The target is very short patch repair endonuclease, from bacteria.

Target sequence: MTDVVSSEKRSQMMSGIRSKNTGPEMIVRRELHARGFRYRLHAKELPGKPDLVFPRYRCVVMVHGCFWHGHDCHLFKLPGTRVDFWLAKINRNRQRDIEVREALQAQSWRVLEVWECDLRASKKFGYIPLVDRIENWICAEGT

Starting minibinder sequence: GDEDMEGLRQFVRNFEDMEEDGASPEEMRLLFDAFRRIFRAQGLGAEAFEALDKLRELFEAEQ

Structure prediction before any mutation:
Amino acid sequence: MTDVVSSEKRSQMMSGIRSKNTGPEMIVRRELHARGFRYRLHAKELPGKPDLVFPRYRCVVMVHGCFWHGHDCHLFKLPGTRVDFWLAKINRNRQRDIEVREALQAQSWRVLEVWECDLRASKKFGYIPLVDRIENWICAEGT
Amino acid sequence: GDEDMEGLRQFVRNFEDMEEDGASPEEMRLLFDAFRRIFRAQGLGAEAFEALDKLRELFEAEQ
């Protein structure tokens, strides 16, 4: 039995969560904007719907969750049950990440991946060293 | 807080990806279980758990 009201409520709630620009990503974006960078958010027309798109520099920044993308770090630990299911899911996601990067690069976009663990570790430094690294990468112009 | 919302955004991204991949309701329940454990391990607060539990409640009502 399908509850149409519950489906609508869940979809609205998830849309609200998805559209909120809060937390570490927001702080990093605010600092980049203060430094003069202009960007688009979550461009649906690009492969992988990159989190940040900088058209002036022909580059994108992807923010990756460490669990979902299988990052070798302290935030990633496979659940103790259904290991075969999670390995298959994570490996599929890693393959999709490769395909997305290749598709973006085929369209001449430079791609920077920023990991959840980097964002969390940067909080105690006010995110300044992380923003510096992102700025330096954006401005390198591929040389 | 801000970390609670980032955890929820990661959940939503994974939920939507699994929907696109055609995951069964049972597989979606595994996702809910996994993220509840992740939220606990990361020390997230009441806002994250309440939202996750509400999303699960709504999901189960759809089945």
């Amino acid at each position: 039995m399908t509850d149409v009201v519950s489906s609508e409520k869940r979809s609205q709630m998830m849309s609200g969560i998805r559209s909120k620009n809060t937390g570490p990503e927001m702080i990093v974006r605010r600092e980049l904007h203060a430094r003069g960078f202009r960007y688009r958010l979550h461009a649906k027309e690009l492969p992988g719907k990159p989190d940040l798109v900088f058209p002036r520099y022909r580059c994108v920044v992807m923010v990756h969750g460490c669990f979902w993308h299988g990052h070798d770090c302290h935030l990633f630990k496979l659940p103790g049950t259904r290991v075969d299911f999670w390995l298959a899911k994570i490996n599929r996601n890693r393959q999709r990440d490769i395909e997305v990067r290749e598709a973006l690069q085929a369209q001449s976009w430079r791609v920077l991946e920023v990991w959840e663990c980097d964002l969390r570790a940067s909080k105690k430094f006010g995110y300044i060293p992380l923003v510096d690294r992102i700025e330096n990468w954006i401005c390198a112009e591929g040389t | 807080g801000d970390e609670d919302m980032e955890g929820l955004r990661q959940f939503v991204r994974n939920f939507e990806d699994m929907e696109e991949d055609g995951a069964s309701p049972e597989e979606m329940r595994l996702l809910f279980d996994a993220f509840r454990r992740i939220f606990r391990a990361q020390g997230l607060g009441a806002e994250a758990f309440e939202a996750l539990d509400k999303l699960r409640e709504l999901f189960e009502a759809e089945q």

All structures and binding outcomes here are computed predictions, not measurements.

Step 1. Is complex formation with the target favoured or disfavoured by the binder mutations Arg9Val/Ile38Gln?

Prediction: Favoured. In helix 1, Val9 keeps arginine's packing against target Ile17 and adds target Asn21. In helix 2, Gln38 lies against target Phe67, as isoleucine did. The added packing may help, but neither mutation is tested alone. Both carry forward into the best design so far.

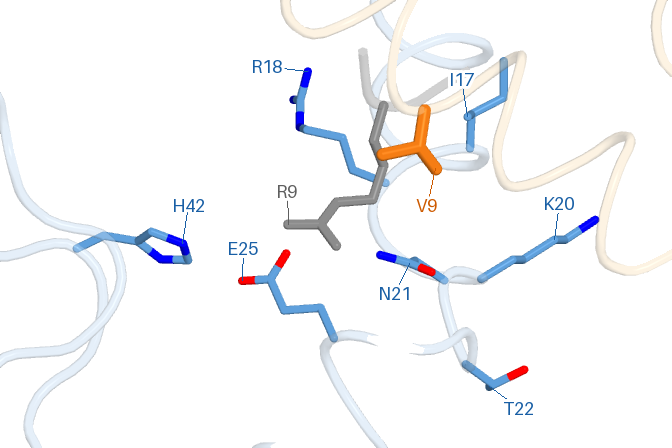
Arg9Val near target Ile17 and Asn21, with the old side chain grey, the new one orange and target residues blue. Only one of the repeated predictions is pictured each time, with dashes for its possible hydrogen bonds; only those that persist from model to model count as bonds in the text.

Step 2. What is the consequence of Asp2Ile/Leu30Lys/Ala51Glu for target engagement?

Prediction: Probably much weaker engagement. Ile2 gives up a salt bridge to target Lys123. In helix 2, Leu30 packed against target Arg82, Phe85 and Trp86; lysine keeps the aromatic contacts but brings a positive charge near Arg82, which likely repels it. Binder Leu31 also loses target Trp86. Glu51, in helix 3, gains packing on target Met13, apparently too little to compensate. The mutations are dropped.

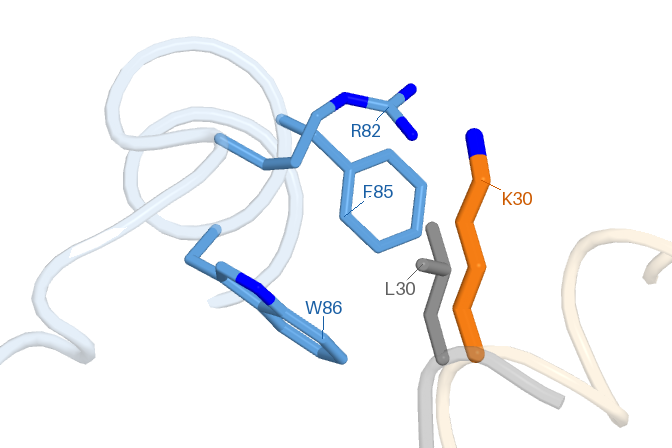
Leu30Lys beside target Arg82, Phe85 and Trp86.

Step 3. What does Asp2Thr/Glu3Phe do to binding?

Prediction: It impairs binding. At the start of helix 1, Thr2 reduces the salt bridge with target Lys123 to a hydrogen bond, while Phe3 gains packing on target Arg120. Further along, binder Val9, Gln10 and Asp17 lose target Asn21, Glu116 and Trp68 respectively, suggesting that the helix sits less well. Neither mutation is kept.

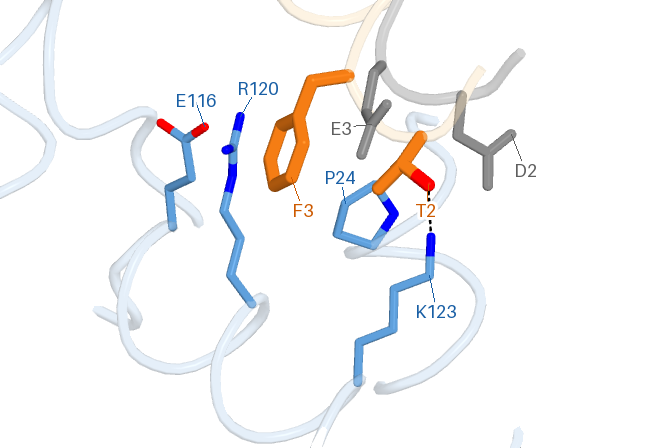
Asp2Thr/Glu3Phe near target Arg120 and Lys123, with the old binder laid onto the new pose.

Step 4. Does Asp17Glu/Leu31Lys/Leu58Asn favour or disfavour complex formation?

Prediction: It strongly disfavours it. Previously, Asp17 touched target Trp68, Leu31 touched target Trp86, and Leu58 in helix 3 lay along target Ser6, Lys9 and Arg10. The variant cannot be placed reliably, so its contacts are unknown. Replacing two packing leucines with polar residues is a plausible cause, and the set is discarded.

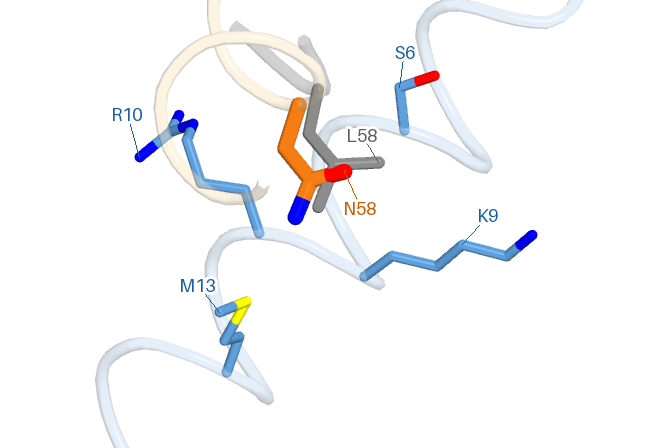
Leu58Asn laid onto the earlier design's pose, near target Ser6, Lys9 and Arg10.

Step 5. How does target engagement respond to Val9Arg/Asp21Glu/Arg37Glu?

Prediction: Probably much stronger engagement. In helix 2, Arg37 only grazed the target; Glu37 packs against target Pro79 and hydrogen-bonds to the Gly80 backbone. Binder Gln38 gains a hydrogen bond to the backbone of target Lys77, and binder Arg13 engages target Asp51 and Val63.

Meanwhile, the restored Arg9 only brushes target Ile17 and Asn21, and Glu21 keeps a salt bridge to target Lys89 but loses one to Arg96. A better grip on the target loop around Pro79 may explain the gain, though no mutation is isolated. This becomes the best design so far.

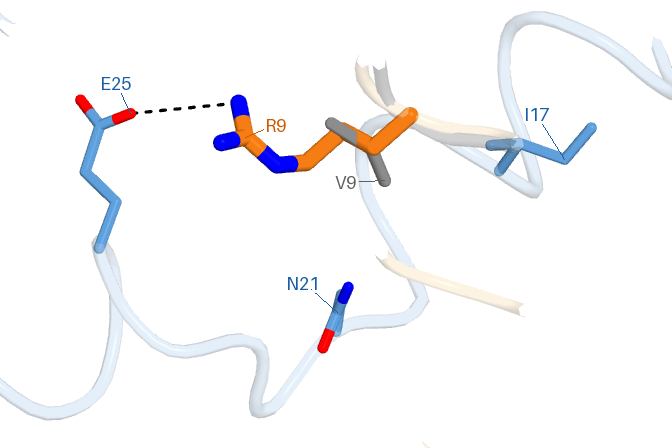
Val9Arg near target Ile17, Asn21 and Glu25.

Step 6. What effect does Glu6Asp/Asn14Ser have on binding?

Prediction: It leaves binding essentially unchanged. In helix 1, Glu6 sat near the like-charged target Glu116; Asp6 instead rests on target Arg120 and forms a salt bridge with Lys123. Ser14 keeps asparagine's contact with target Trp68. The contacts do not explain why better charge pairing brings no gain. Neither mutation is adopted.

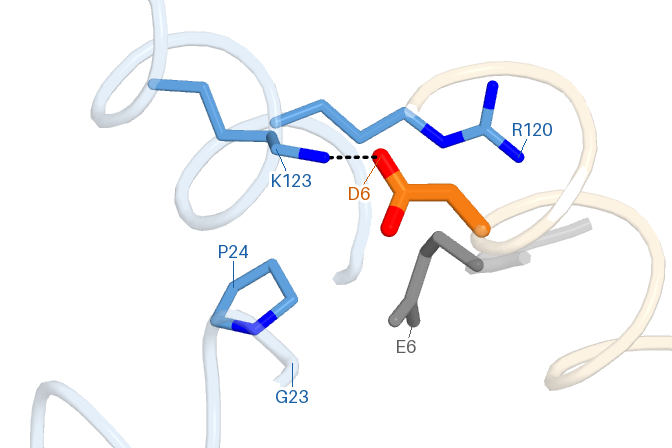
Glu6Asp beside target Arg120 and Lys123.

Step 7. Is complex formation favoured or disfavoured by Glu6Asp/Gln10Ser/Asp17Ala/Gln38Met?

Prediction: Neither; formation is about the same. Asp6 again pairs with target Lys123, and Ser10 exchanges packing on target Glu116 for a hydrogen bond. Ala17 still touches target Trp68. Met38 keeps target Phe67 but loses the hydrogen bond to the Lys77 backbone, and binder Gln42 stops packing against target Leu75. Gains and losses may cancel, and the best design so far stands.

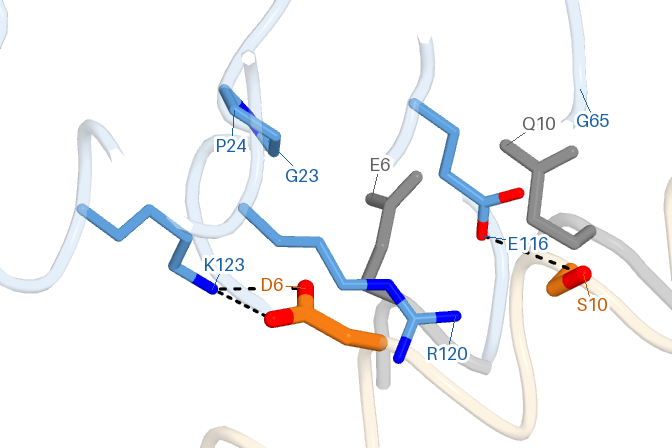
Glu6Asp/Gln10Ser near target Glu116, Arg120 and Lys123.

Step 8. What follows for target engagement from Gln10Asn/Glu21Val/Ala51Lys/Ala61Leu?

Prediction: Probably much weaker engagement. Val21 trades the salt bridge with target Lys89 for packing on Trp68. Asn10 adds a hydrogen bond to target Glu116, while Lys51 and Leu61 settle against target Met13 and Ser6 respectively. Elsewhere, binder Gln38 loses target Phe67, and binder Gln42 loses target Leu75 and Arg120. The losses seem to outweigh the new contacts, and nothing carries forward.

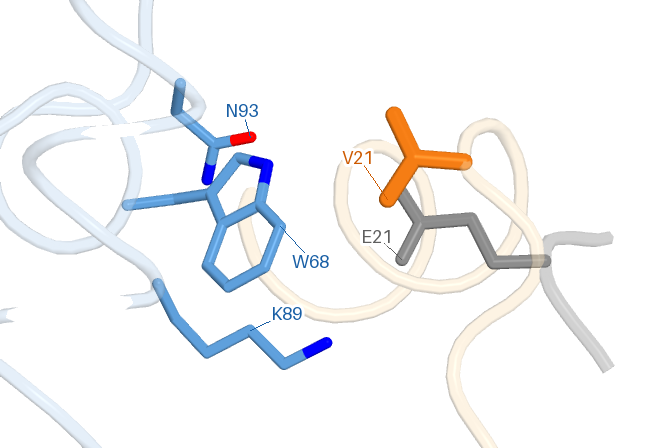
Glu21Val near target Trp68, Lys89 and Asn93.

Step 9. What does Asp2Thr/Glu20Gly/Glu37Ser/Glu62Arg do to binding?

Prediction: It impairs binding. Each mutation removes an acid. Binder positions 2, 20 and 62 lose salt bridges to target Lys123, Lys49 and Arg10 respectively, and Ser37 lets go of target Pro79 and Gly80. Poorer charge matching and a looser hold on that loop are both plausible causes. The set is dropped.

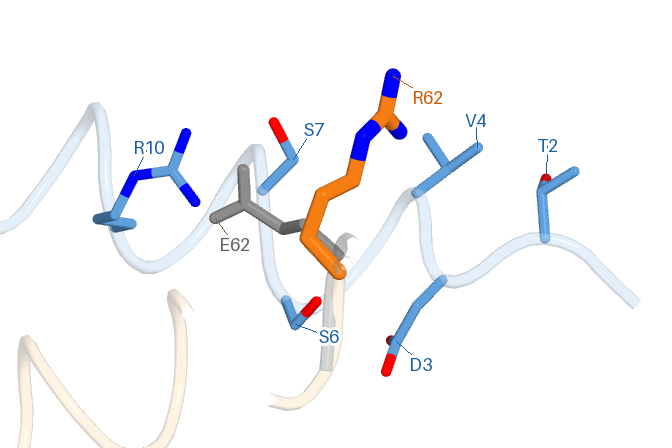
Glu62Arg near target Asp3, Ser6, Ser7 and Arg10.

Step 10. Is complex formation favoured or disfavoured by Glu16Asp/Ala34Asp?

Prediction: Strongly disfavoured. Asp16 keeps the salt bridge to target Arg18 but loses the longer glutamate's packing. In helix 2, Ala34 fitted against target Pro79 and Trp86; Asp34 leaves Pro79, touches target Phe85 and Trp86, and pairs with Arg82. The binder shifts, and its Asp2 and Arg13 lose their salt bridges. A larger, charged residue may fit poorly in alanine's nonpolar niche. Both mutations are discarded.

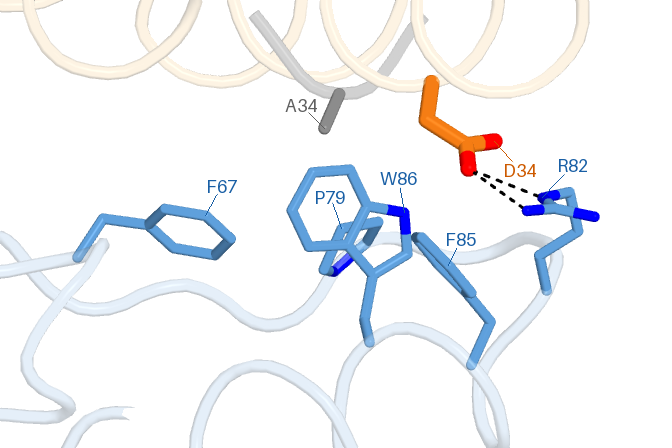
Ala34Asp among target Pro79, Arg82, Phe85 and Trp86.

Step 11. What is the consequence of Gln10Gly/Glu20Asp for target engagement?

Prediction: Probably much weaker engagement. Gly10 loses glutamine's packing against target Glu116, and the shorter Asp20 no longer forms a salt bridge with target Lys49. Glycine's flexibility may also destabilise helix 1. Neither mutation is kept.

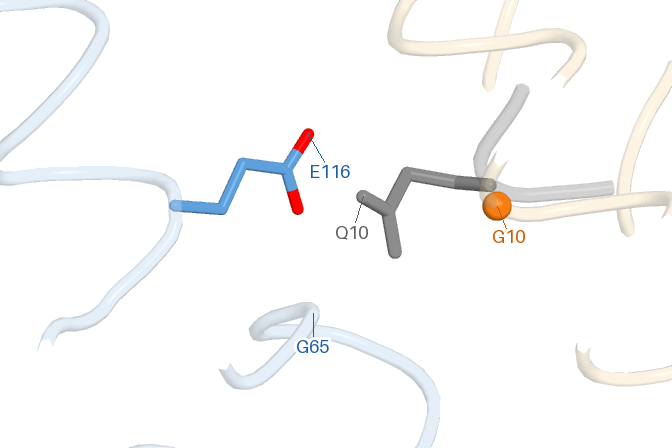
Gln10Gly near target Gly65 and Glu116.

Step 12. How does Glu6Asp/Gln10Ile/Asn14Tyr affect binding?

Prediction: It impairs binding. Ile10 keeps contact with target Glu116, and Tyr14 keeps target Trp68 while adding a hydrogen bond to the Gly65 backbone. Here, however, Asp6 lies against target Pro24 without pairing with Lys123, and binder Asp2 loses its own bridge to that lysine. The new side chains may seat helix 1 differently. The best design so far stays.

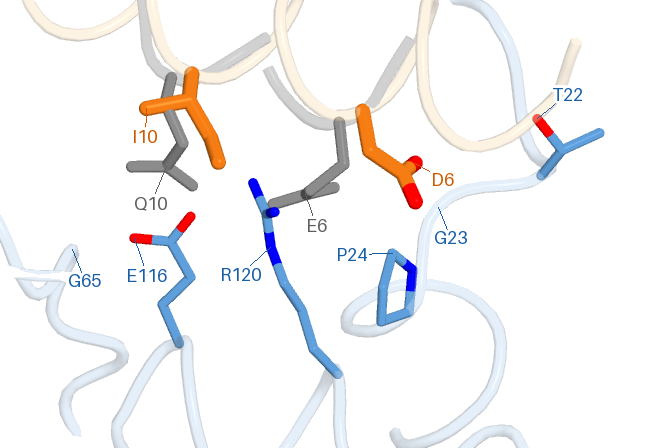
Glu6Asp/Gln10Ile near target Pro24, Glu116 and Arg120.

Step 13. Does Arg13Gln/Glu27Asp favour or disfavour complex formation?

Prediction: Neither; formation is essentially unaffected. Gln13 gives up arginine's salt bridge to target Asp51 and hydrogen bond to the Val63 backbone, while Asp27 in helix 2 stays against target Phe85. Arginine's contacts appear dispensable, perhaps because they barely repay the cost of shedding water. The mutations are not adopted.

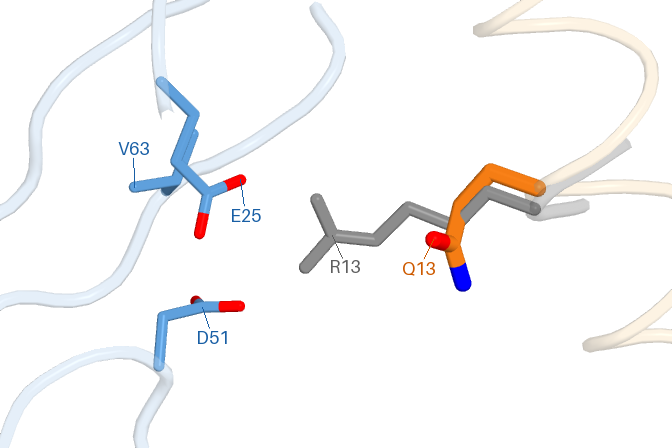
Arg13Gln near target Glu25, Asp51 and Val63.

Step 14. How does target engagement respond to Asp2Trp/Asp17Met/Gln38Met/Ala61Lys?

Prediction: Probably no real change in engagement. Trp2 swaps a salt bridge for packing across target Pro24, Arg120 and Lys123. Met17 keeps target Trp68, Met38 again loses the hydrogen bond to target Lys77, and Lys61, like alanine, hardly reaches the target. New packing may offset lost polar contacts. None of these carries forward.

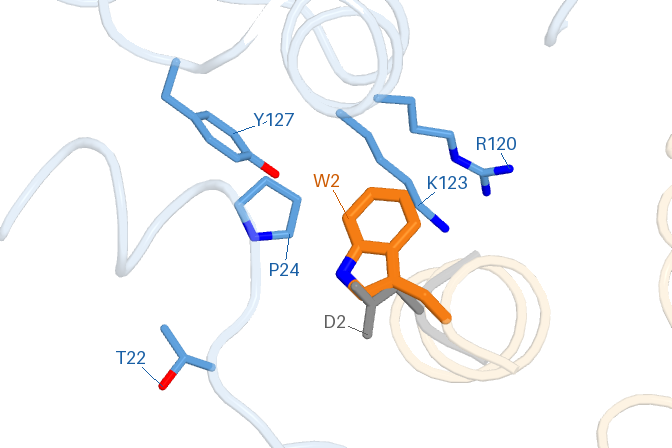
Asp2Trp near target Pro24, Arg120 and Lys123.

Step 15. What does Asn14Trp/Glu16Trp/Met18Val/Leu30Tyr do to binding?

Prediction: It greatly impairs binding. Asn14 and Met18 lay against target Trp68, Glu16 paired with target Arg18, and Leu30 met target Arg82, Phe85 and Trp86. No trustworthy arrangement emerges for the variant, so crowding by the aromatic rings and removal of Glu16's charge are only possible explanations. The set is discarded.

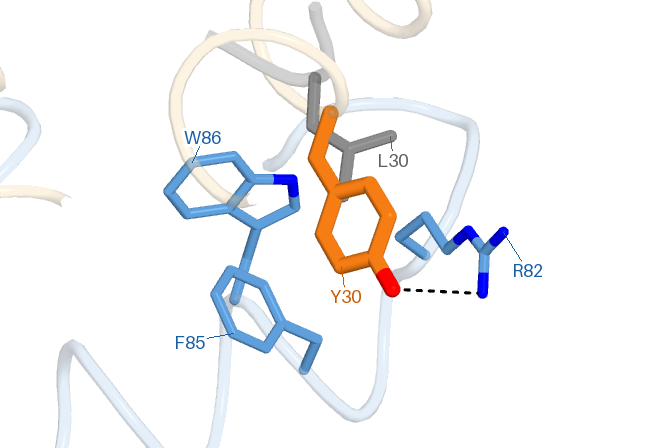
Leu30Tyr laid onto the earlier design's pose, beside target Arg82, Phe85 and Trp86.

Step 16. Is complex formation favoured or disfavoured by Glu6Asp/Gln10Ser/Arg13Glu/Ala51Met?

Prediction: Favoured. Asp6 escapes the like charge of target Glu116 and pairs with Lys123, while binder Ser10 hydrogen-bonds to that glutamate. Glu13 gives up target Asp51 and Val63. Where Ala51 only grazed target Met13, Met51 packs against both Met13 and Ile17.

Glu6Asp/Gln10Ser brought no net gain with different companions in step 7, so methionine's nonpolar reach is a plausible contributor, though it is not isolated. All four mutations are kept.

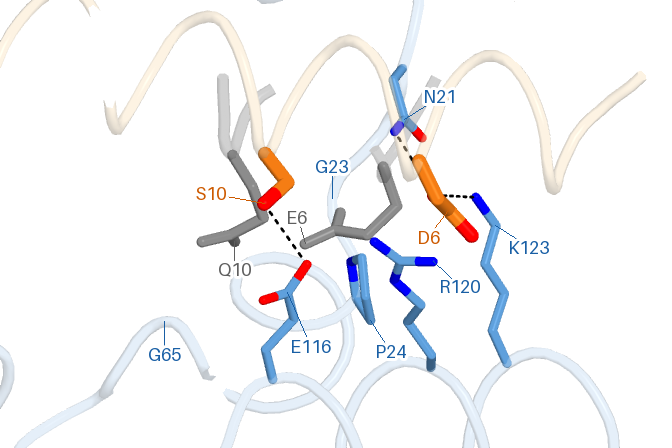
Glu6Asp/Gln10Ser beside target Glu116, Arg120 and Lys123.

The design from step 16 is the best overall, with a confidently modelled interface and far better predicted binding than the start. It carries Glu6Asp/Gln10Ser/Arg13Glu/Asp21Glu/Arg37Glu/Ile38Gln/Ala51Met.

Final sequence: GDEDMDGLRSFVENFEDMEEEGASPEEMRLLFDAFREQFRAQGLGAEAFEMLDKLRELFEAEQ

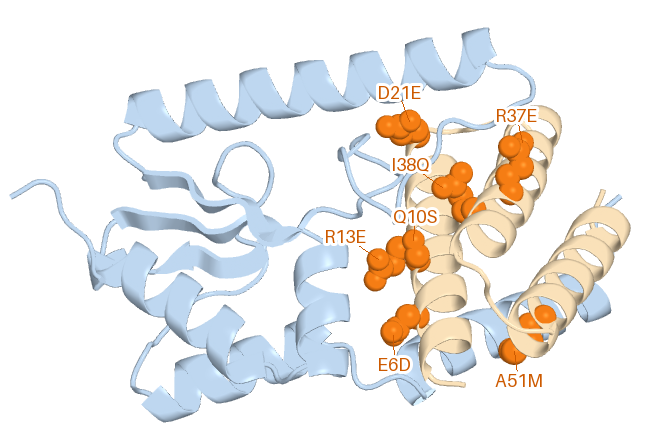
The final complex, with the target pale blue, the binder pale orange and side chains that differ from the start as orange spheres.

The predictions favour a binder that covers two largely nonpolar target surfaces. Binder Met5, Leu8, Val12, Phe15, Met51, Leu55 and Leu58 pack along the target helix bearing Met13, Met14 and Ile17. Binder Met18, Leu30, Leu31, Phe35 and the small Ala34 meet the target's aromatic Phe67, Trp68, Phe85 and Trp86.

Around these surfaces, they favour binder acids facing target bases: Asp6 with Lys123, Glu16 with Arg18, Glu21 with Lys89 and Arg96, and Glu62 with Arg10. Polar binder residues add hydrogen bonds, Glu37, Gln38 and Gln42 to the target backbone at Gly80, Lys77 and Leu75, and Ser10 to target Glu116. Binder positions 13 and 17 appear more tolerant of change.

Because the mutations come in groups, the warnings are inferences. The predictions argue against charge at binder positions 30, 31, 34 and 51, a polar replacement for Leu58, bulky aromatics at 14, 16 and 30, glycine in helix 1, and shortening or removing the glutamates that reach the target's basic residues.